The starting design is a 70-residue minibinder that lays its first and third helices against a tetratricopeptide repeat protein from Sphingobacterium.

The target sequence, which may be one domain of that protein, is: MVSNNRIEMADQRSTARLSINELMKQAKLLESEGKLEDAVKNYHTVIAKDKLHTAAYNRLMIVYHRQKMYKKELSTIKKALAAYENDLLKDQRKWKKLNGGSADLSQRLAKVLGLMQEDGLPRYEEPQVMAWRKRLGKIEQSIKKAKGVKT

The starting binder is: NKKTKFSERFDIIIELNKIVEDGLAKGLSEEETIRLAREYLEEVAKKDPEIKEKSEDLLREIRDFLREQQ

Modelled complex:
Amino acid sequence: MVSNNRIEMADQRSTARLSINELMKQAKLLESEGKLEDAVKNYHTVIAKDKLHTAAYNRLMIVYHRQKMYKKELSTIKKALAAYENDLLKDQRKWKKLNGGSADLSQRLAKVLGLMQEDGLPRYEEPQVMAWRKRLGKIEQSIKKAKGVKT
Amino acid sequence: NKKTKFSERFDIIIELNKIVEDGLAKGLSEEETIRLAREYLEEVAKKDPEIKEKSEDLLREIRDFLREQQ
Repeated sequence: MVSNNRIEMADQRSTARLSINELMKQAKLLESEGKLEDAVKNYHTVIAKDKLHTAAYNRLMIVYHRQKMYKKELSTIKKALAAYENDLLKDQRKWKKLNGGSADLSQRLAKVLGLMQEDGLPRYEEPQVMAWRKRLGKIEQSIKKAKGVKT
Repeated sequence: NKKTKFSERFDIIIELNKIVEDGLAKGLSEEETIRLAREYLEEVAKKDPEIKEKSEDLLREIRDFLREQQ
């Protein structure tokens, strides 16, 4: 029964085998159907495949916030911020290795592109990263209010 | 698979620096080096409207740098 094995393999598609785009489409559908646990699993699979996937982080944060799961929302924000910081640091190390002897033109070009920092290393805060820092402050306040209700 | 905007801009700076350094090593004129940099930026600008907007400022910095090397 060779054909049964092929049918079972085709029917046993896991979220790990789906493309990022397929996972996002499936997760948004699951979310719209109120199947939030399954949607969250898909969003987590997306960020495991692409640690810089902005939309998946955002959907996780929104879902956790709606469920008042503020500790999980906080953890998601911190994970997103750490992923973007690590990516930035990797590029800054490349910058240091490549520009150790000839920095003047590179610094002028970085200034035009809005990347220069006071320490002479290039940095750019993505607008989404700035939004997540604001969200971090708000969620920390929400956690404080939840703890303070008994007082 | 997507690069961050920072990584894309970092790559642009590296490539422009390489175009200028190669031009100096080959003895290219200022105008030939600017032409090569412009061709590169036009290709990048197809995908990035902010780079299109900043291209003339980038080319001005390259021209100023080259004139200082005289």

On binder helix 1, F6, F10 and I13 meet a largely nonpolar surface that includes target W95, L109, L113, L115 and P122, while binder S7 hydrogen-bonds to target D91. Helix 3 rests on the target helix that carries L105, R108 and V112. All structures and outcomes here are computed predictions, and none has been measured. Each step makes one or more substitutions in the parent, the best binder design so far.

The first step, K2S, is predicted to tighten the binder's hold on the target. The lysine, in the binder's N-terminal loop, has no lasting partner. Serine hydrogen-bonds to target D50 through both backbone and side chain, and rests against target L52. A short polar residue probably anchors this loop more readily than a long, flexible one. K2S is carried forward.

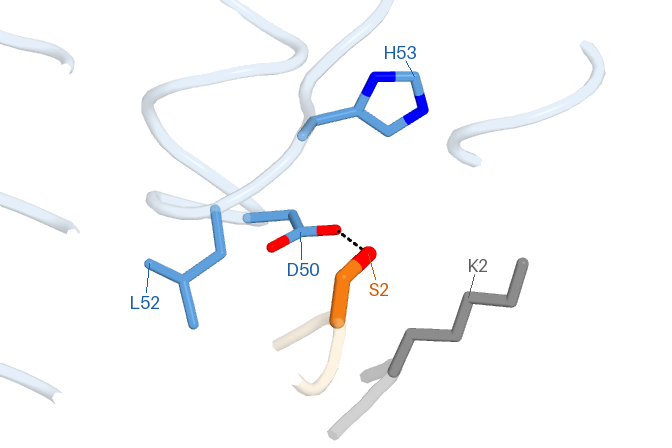
K2S is shown with the old side chain in gray, the new one in orange, and target D50, L52 and H53 in blue. In every panel, a dashed line is a polar contact in that particular model; the text follows the consensus of the predictions, so the two can differ.

Swapping in F6Y is expected to make a weaker binder than the parent. F6 sits among target L88, D91, L115, P122, R123 and Y124. Tyrosine keeps most of these neighbors but loses R123, and binder K54 loses its hydrogen bond to the backbone of target V112. The added hydroxyl may fit poorly here and shift the binder. The parent stays.

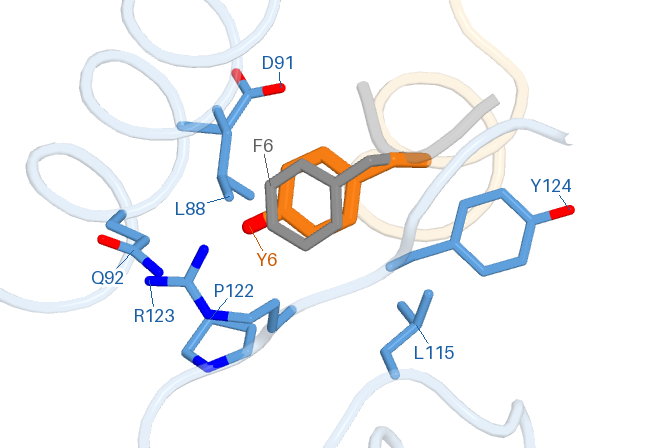
F6Y is shown among target L88, D91, L115, P122, R123 and Y124.

For predicted binding, F6V/E61F/I62W is very harmful. Valine shrinks the well-surrounded side chain at position 6. On helix 3, phenylalanine replaces a glutamate lying against target R108, and bulky tryptophan replaces an isoleucine that only grazes target L105 and L109. The variant cannot be placed reliably on the target, so its contacts are unknown and no single substitution can be blamed. It is set aside.

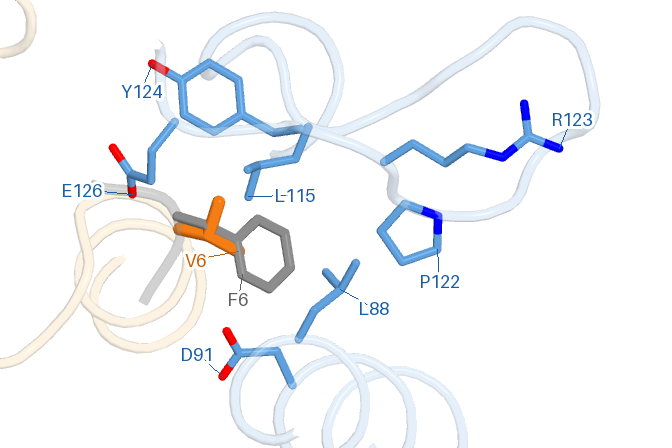
F6V is shown with target L88, D91, L115, P122, Y124 and E126.

The F6Y/S7R/I13H variant is predicted to lose affinity. R7 trades serine's hydrogen bond for salt bridges to target D87 and D91. H13 retains the isoleucine's packing partners and adds hydrogen bonds to target W95 and S106. In the binder's loop, K3 gains contacts, but S2 lets go of target D50 and L52. The new polar bonds may not repay that loss or the cost of burying histidine. However, F6Y is already unfavorable alone, so the effects of the other two remain uncertain. None is kept.

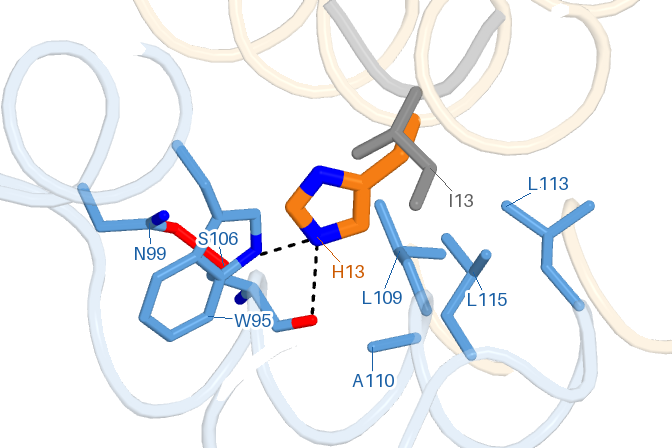
I13H is shown with target W95, S106, L109, A110 and L113.

F10E leaves the modelled hold looser than the parent's. The phenylalanine, on helix 1, lies against target D91, K94, W95 and L98, whereas glutamate merely brushes target L115. Binder S2 also loses its anchorage. A carboxylate is probably a poor replacement for a nonpolar group beside the target's tryptophan and acidic D91. The parent is retained.

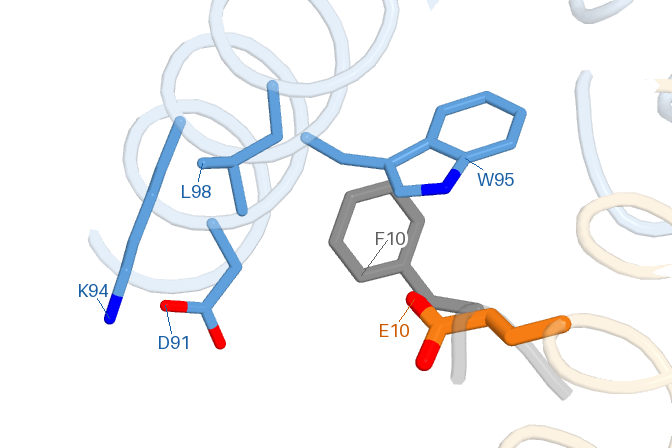
F10E is shown with target D91, K94, W95 and L98.

Introducing V20Y is expected to give about as good a binder as the parent. Farther along helix 1, either side chain rests on target L105. Binder E61 and F65 gain some packing, and binder E68 is no longer close to the like-charged target D104, yet these changes bring no clear advantage. Valine stays.

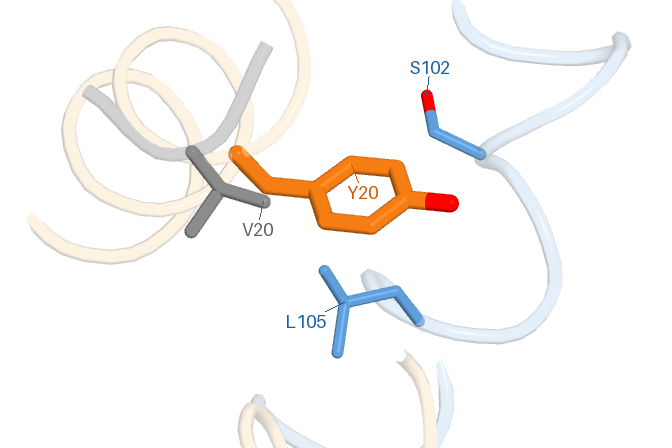
V20Y is shown beside target S102 and L105.

N1Q is of little consequence for computed binding. The binder's terminal asparagine only skims target D50, and glutamine similarly skims target K49 and D50. Lengthening an amide side chain at the fringe of the interface apparently changes little, and the substitution is not kept.

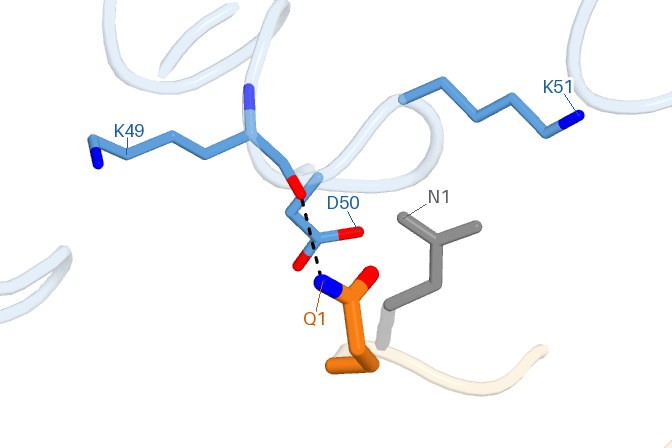
N1Q is shown near target K49, D50 and K51.

The F6L/E8R/R9W variant is predicted to gain affinity. All three positions lie on helix 1. L6 still meets target D91, L115, P122 and R123, though it reaches fewer residues than phenylalanine. W9 lies on target L113 and L115 as arginine does, but gives up a hydrogen bond to the L113 backbone. Position 8 has no persistent target contact in either form. Elsewhere, binder D11 gains a salt bridge to target K94, and binder E61 replaces D57 against target V112.

Leucine may fit its site more comfortably, and an indole may suit the two target leucines, but this step cannot divide the credit. All three substitutions pass into the new parent, alongside K2S.

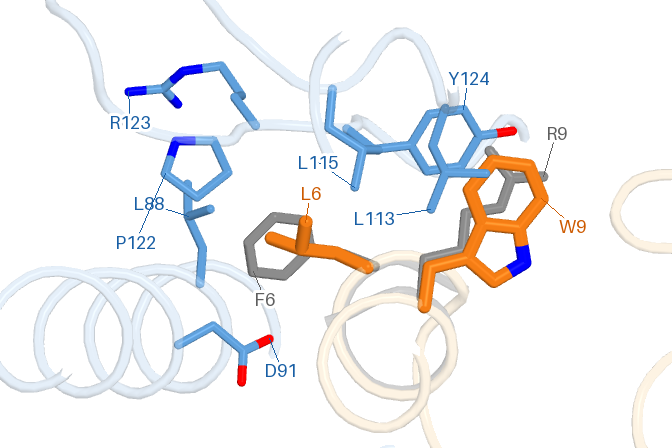
F6L and R9W are shown with target D91, L113, L115, P122, R123 and Y124.

S2L/F10R/I62Y loosens the predicted hold. Leucine has no hydroxyl to offer target D50, and lies instead against target Y124, E125 and E126, while binder T4 and K5 lose contacts. R10 keeps target W95 but loses D91 and P122, and Y62 settles on target L105. The rearranged loop and the charge at position 10 are both plausible costs, though they are not separated here. The parent is unchanged.

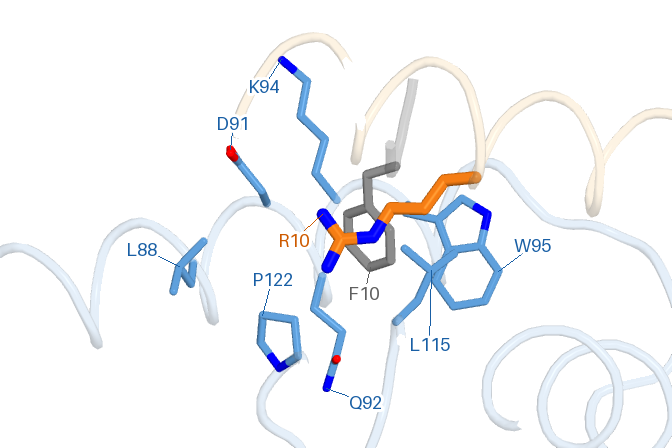
F10R is shown with target D91, K94, W95, L115 and P122.

Swapping S7N into this parent is expected to make a much weaker binder. The serine, early in helix 1, hydrogen-bonds to target D87 and D91. Asparagine makes neither bond and hardly contacts D91, and binder T4 also loses its hydrogen bond to target D87. In this setting, the larger amide seems unable to sustain the polar network. Serine is retained.

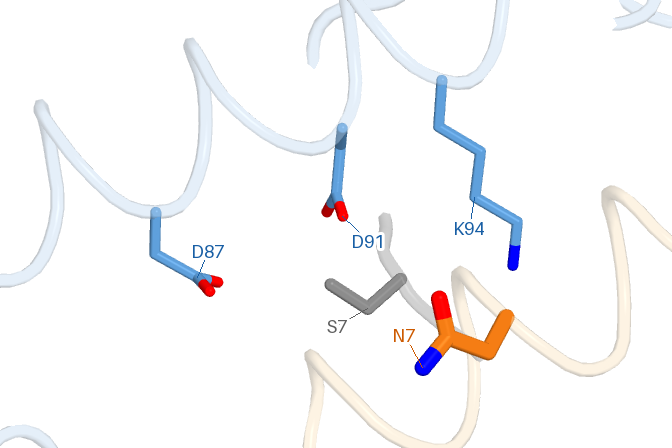
S7N is shown with target D87, D91 and K94.

For modelled binding, K5Y/F10D/L58M is severely detrimental. In the parent, K5 lies along target Y124, F10 touches target D91, W95 and P122, and L58 on helix 3 nestles among target L109, V112 and L113. No trustworthy arrangement of the complex emerges for the variant. An unfavorable aspartate at position 10 would agree with F10E, but the other substitutions may also contribute. All three are dropped.

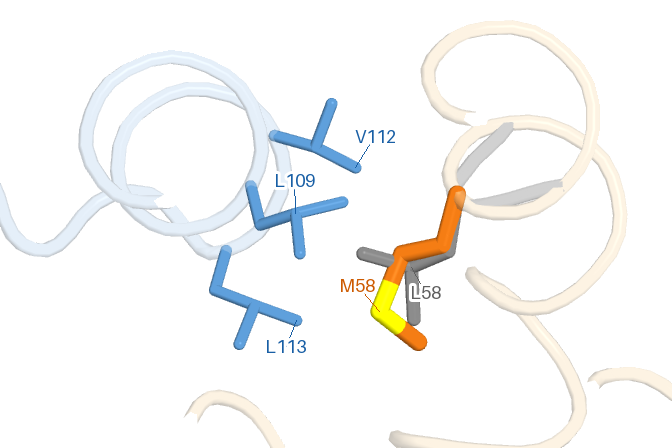
L58M is shown with target L109, V112 and L113, with the variant overlaid on the parent's pose.

The T4H variant is predicted to lose a great deal of affinity. Threonine, in the N-terminal loop, touches target Y84 and hydrogen-bonds to target D87. Histidine bonds to Y84 instead and reaches target E126. Binder S2, K5 and L6 each lose some packing, while like charges draw together: binder K3 with target K94, and binder D11 with target D91. The ring probably displaces this whole segment. Threonine stays.

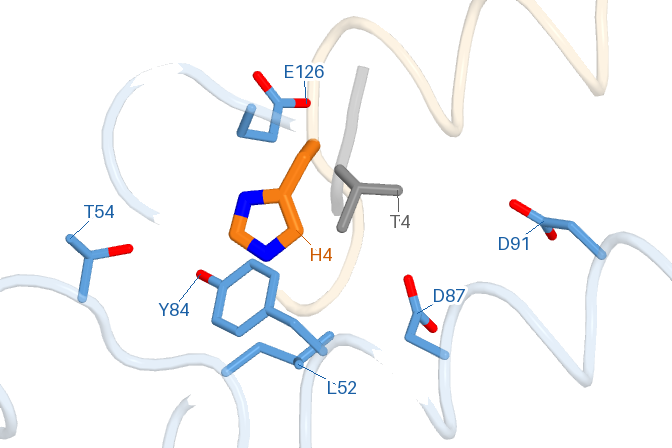
T4H is shown with target L52, Y84, D87, D91 and E126.

F10I makes the predicted hold far tighter. Isoleucine remains against target D91 and P122 and gives up the phenylalanine's contact with target W95, so the contacts alone do not explain the gain. One possibility is that a smaller, still nonpolar side chain lets helix 1 seat more easily, which would also fit the poorer results of variants charged at this position. F10I joins the parent.

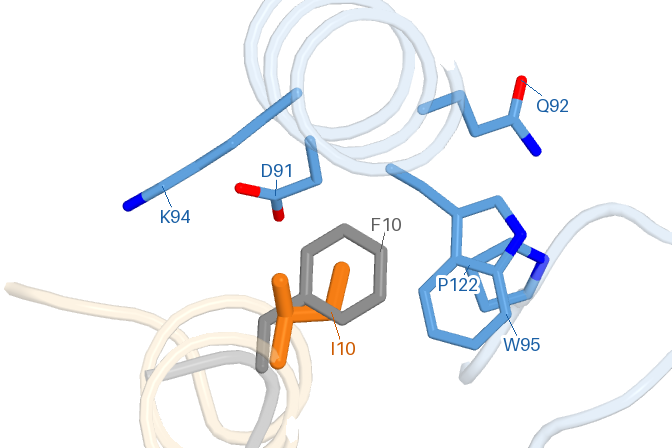
F10I is shown with target D91, K94, W95 and P122.

With V20M, the design is expected to bind about as well as its parent. Methionine covers target L105 just as valine does, and helix 3 adds contacts from binder E61 to target R108 and from binder I62 to target L105. As with tyrosine, extra size here offers no evident benefit, and valine remains.

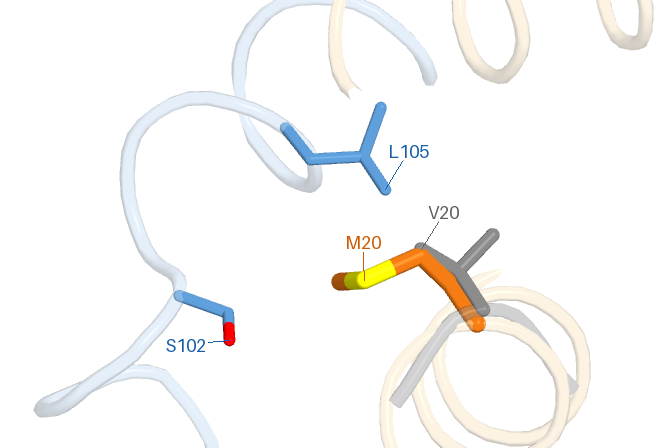
V20M is shown beside target S102 and L105.

W9Q makes little difference to computed binding. Glutamine keeps target L113 but loses L115, while binder N1, I51 and K54 pick up contacts with target K49, L113 and V112, respectively. These may compensate, or the indole may simply contribute little in this parent. Tryptophan is kept, although it appears dispensable.

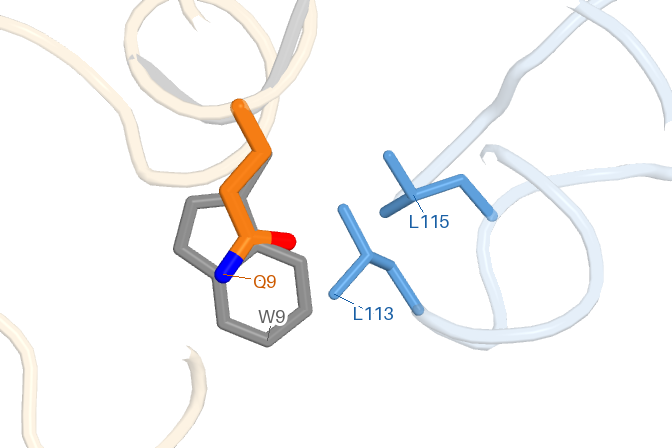
W9Q is shown with target L113 and L115.

S7N, now made in the parent carrying I10, is predicted to leave affinity about the same. This time asparagine preserves the hydrogen bonds to target D87 and D91 and adds one from its backbone to D91. Binder T4 loses its bond to target D87 in both S7N variants, so the contrast more likely reflects whether position 7 holds the two aspartates. The two parents differ only by F10I, which shows how a substitution can depend on a neighbor one helical turn away. Serine stays.

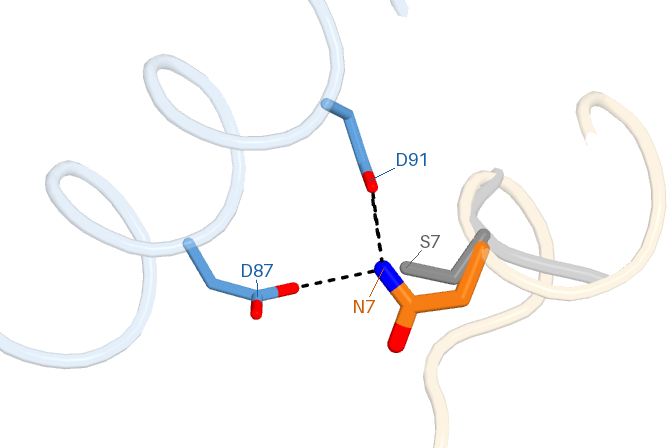
S7N is shown with target D87 and D91.

F65L leaves the modelled hold much as it is. On helix 3, leucine keeps the phenylalanine's contact with target L105 and also touches target R108, while binder K54 and E61 add some packing. An aromatic ring seems unnecessary here, but the substitution is not carried forward.

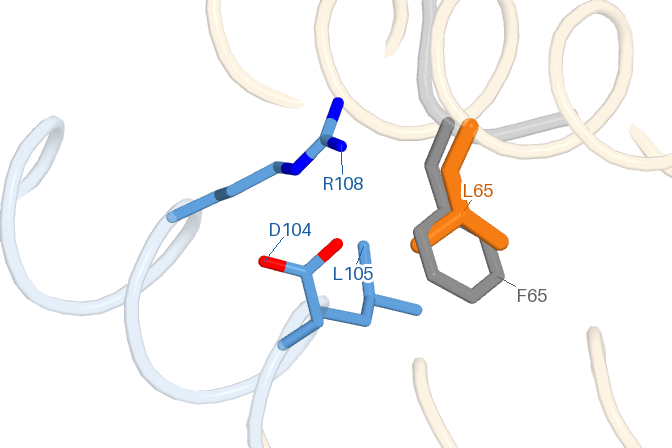
F65L is shown with target D104, L105 and R108.

The best design of the series carries K2S/F6L/E8R/R9W/F10I. Its modelled interface is confident, and it is predicted to bind far better than the start.

Its sequence is: NSKTKLSRWIDIIIELNKIVEDGLAKGLSEEETIRLAREYLEEVAKKDPEIKEKSEDLLREIRDFLREQQ

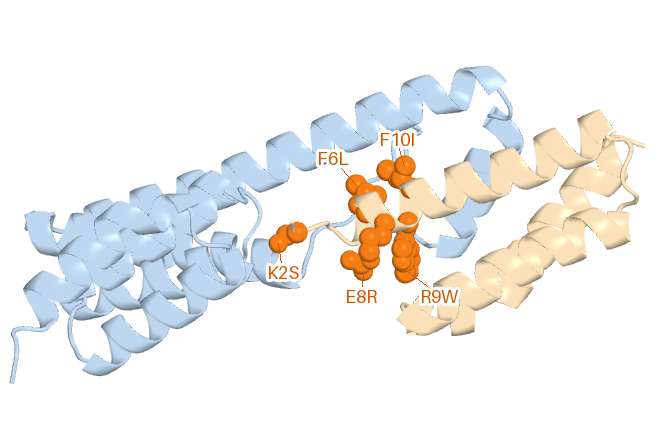
The whole final complex is shown with the target in pale blue, the binder in pale orange, and the side chains that differ from the start as orange spheres.

Against this target, the predictions favor a nonpolar face on binder helix 1, built around positions 6, 10 and 13. Isoleucine at 10, beside target D91 and P122, has the clearest support. Leucine at 6 is supported only as part of a combination, and isoleucine at 13 by its packing between target W95, L109 and L113. Binder L58 extends this nonpolar surface onto helix 3, though it is never varied alone.

The predictions also favor small hydroxyl-bearing residues facing the target's aspartates: binder S2 for target D50, binder T4 for target D87, and binder S7 for target D87 and D91. Asparagine serves at 7 alongside I10, but not alongside F10. Binder positions 1, 9, 20 and 65 tolerate the alternatives tried. The changes to avoid, according to the models, are tyrosine at 6, histidine at 4, and glutamate, or probably any charged residue, at 10.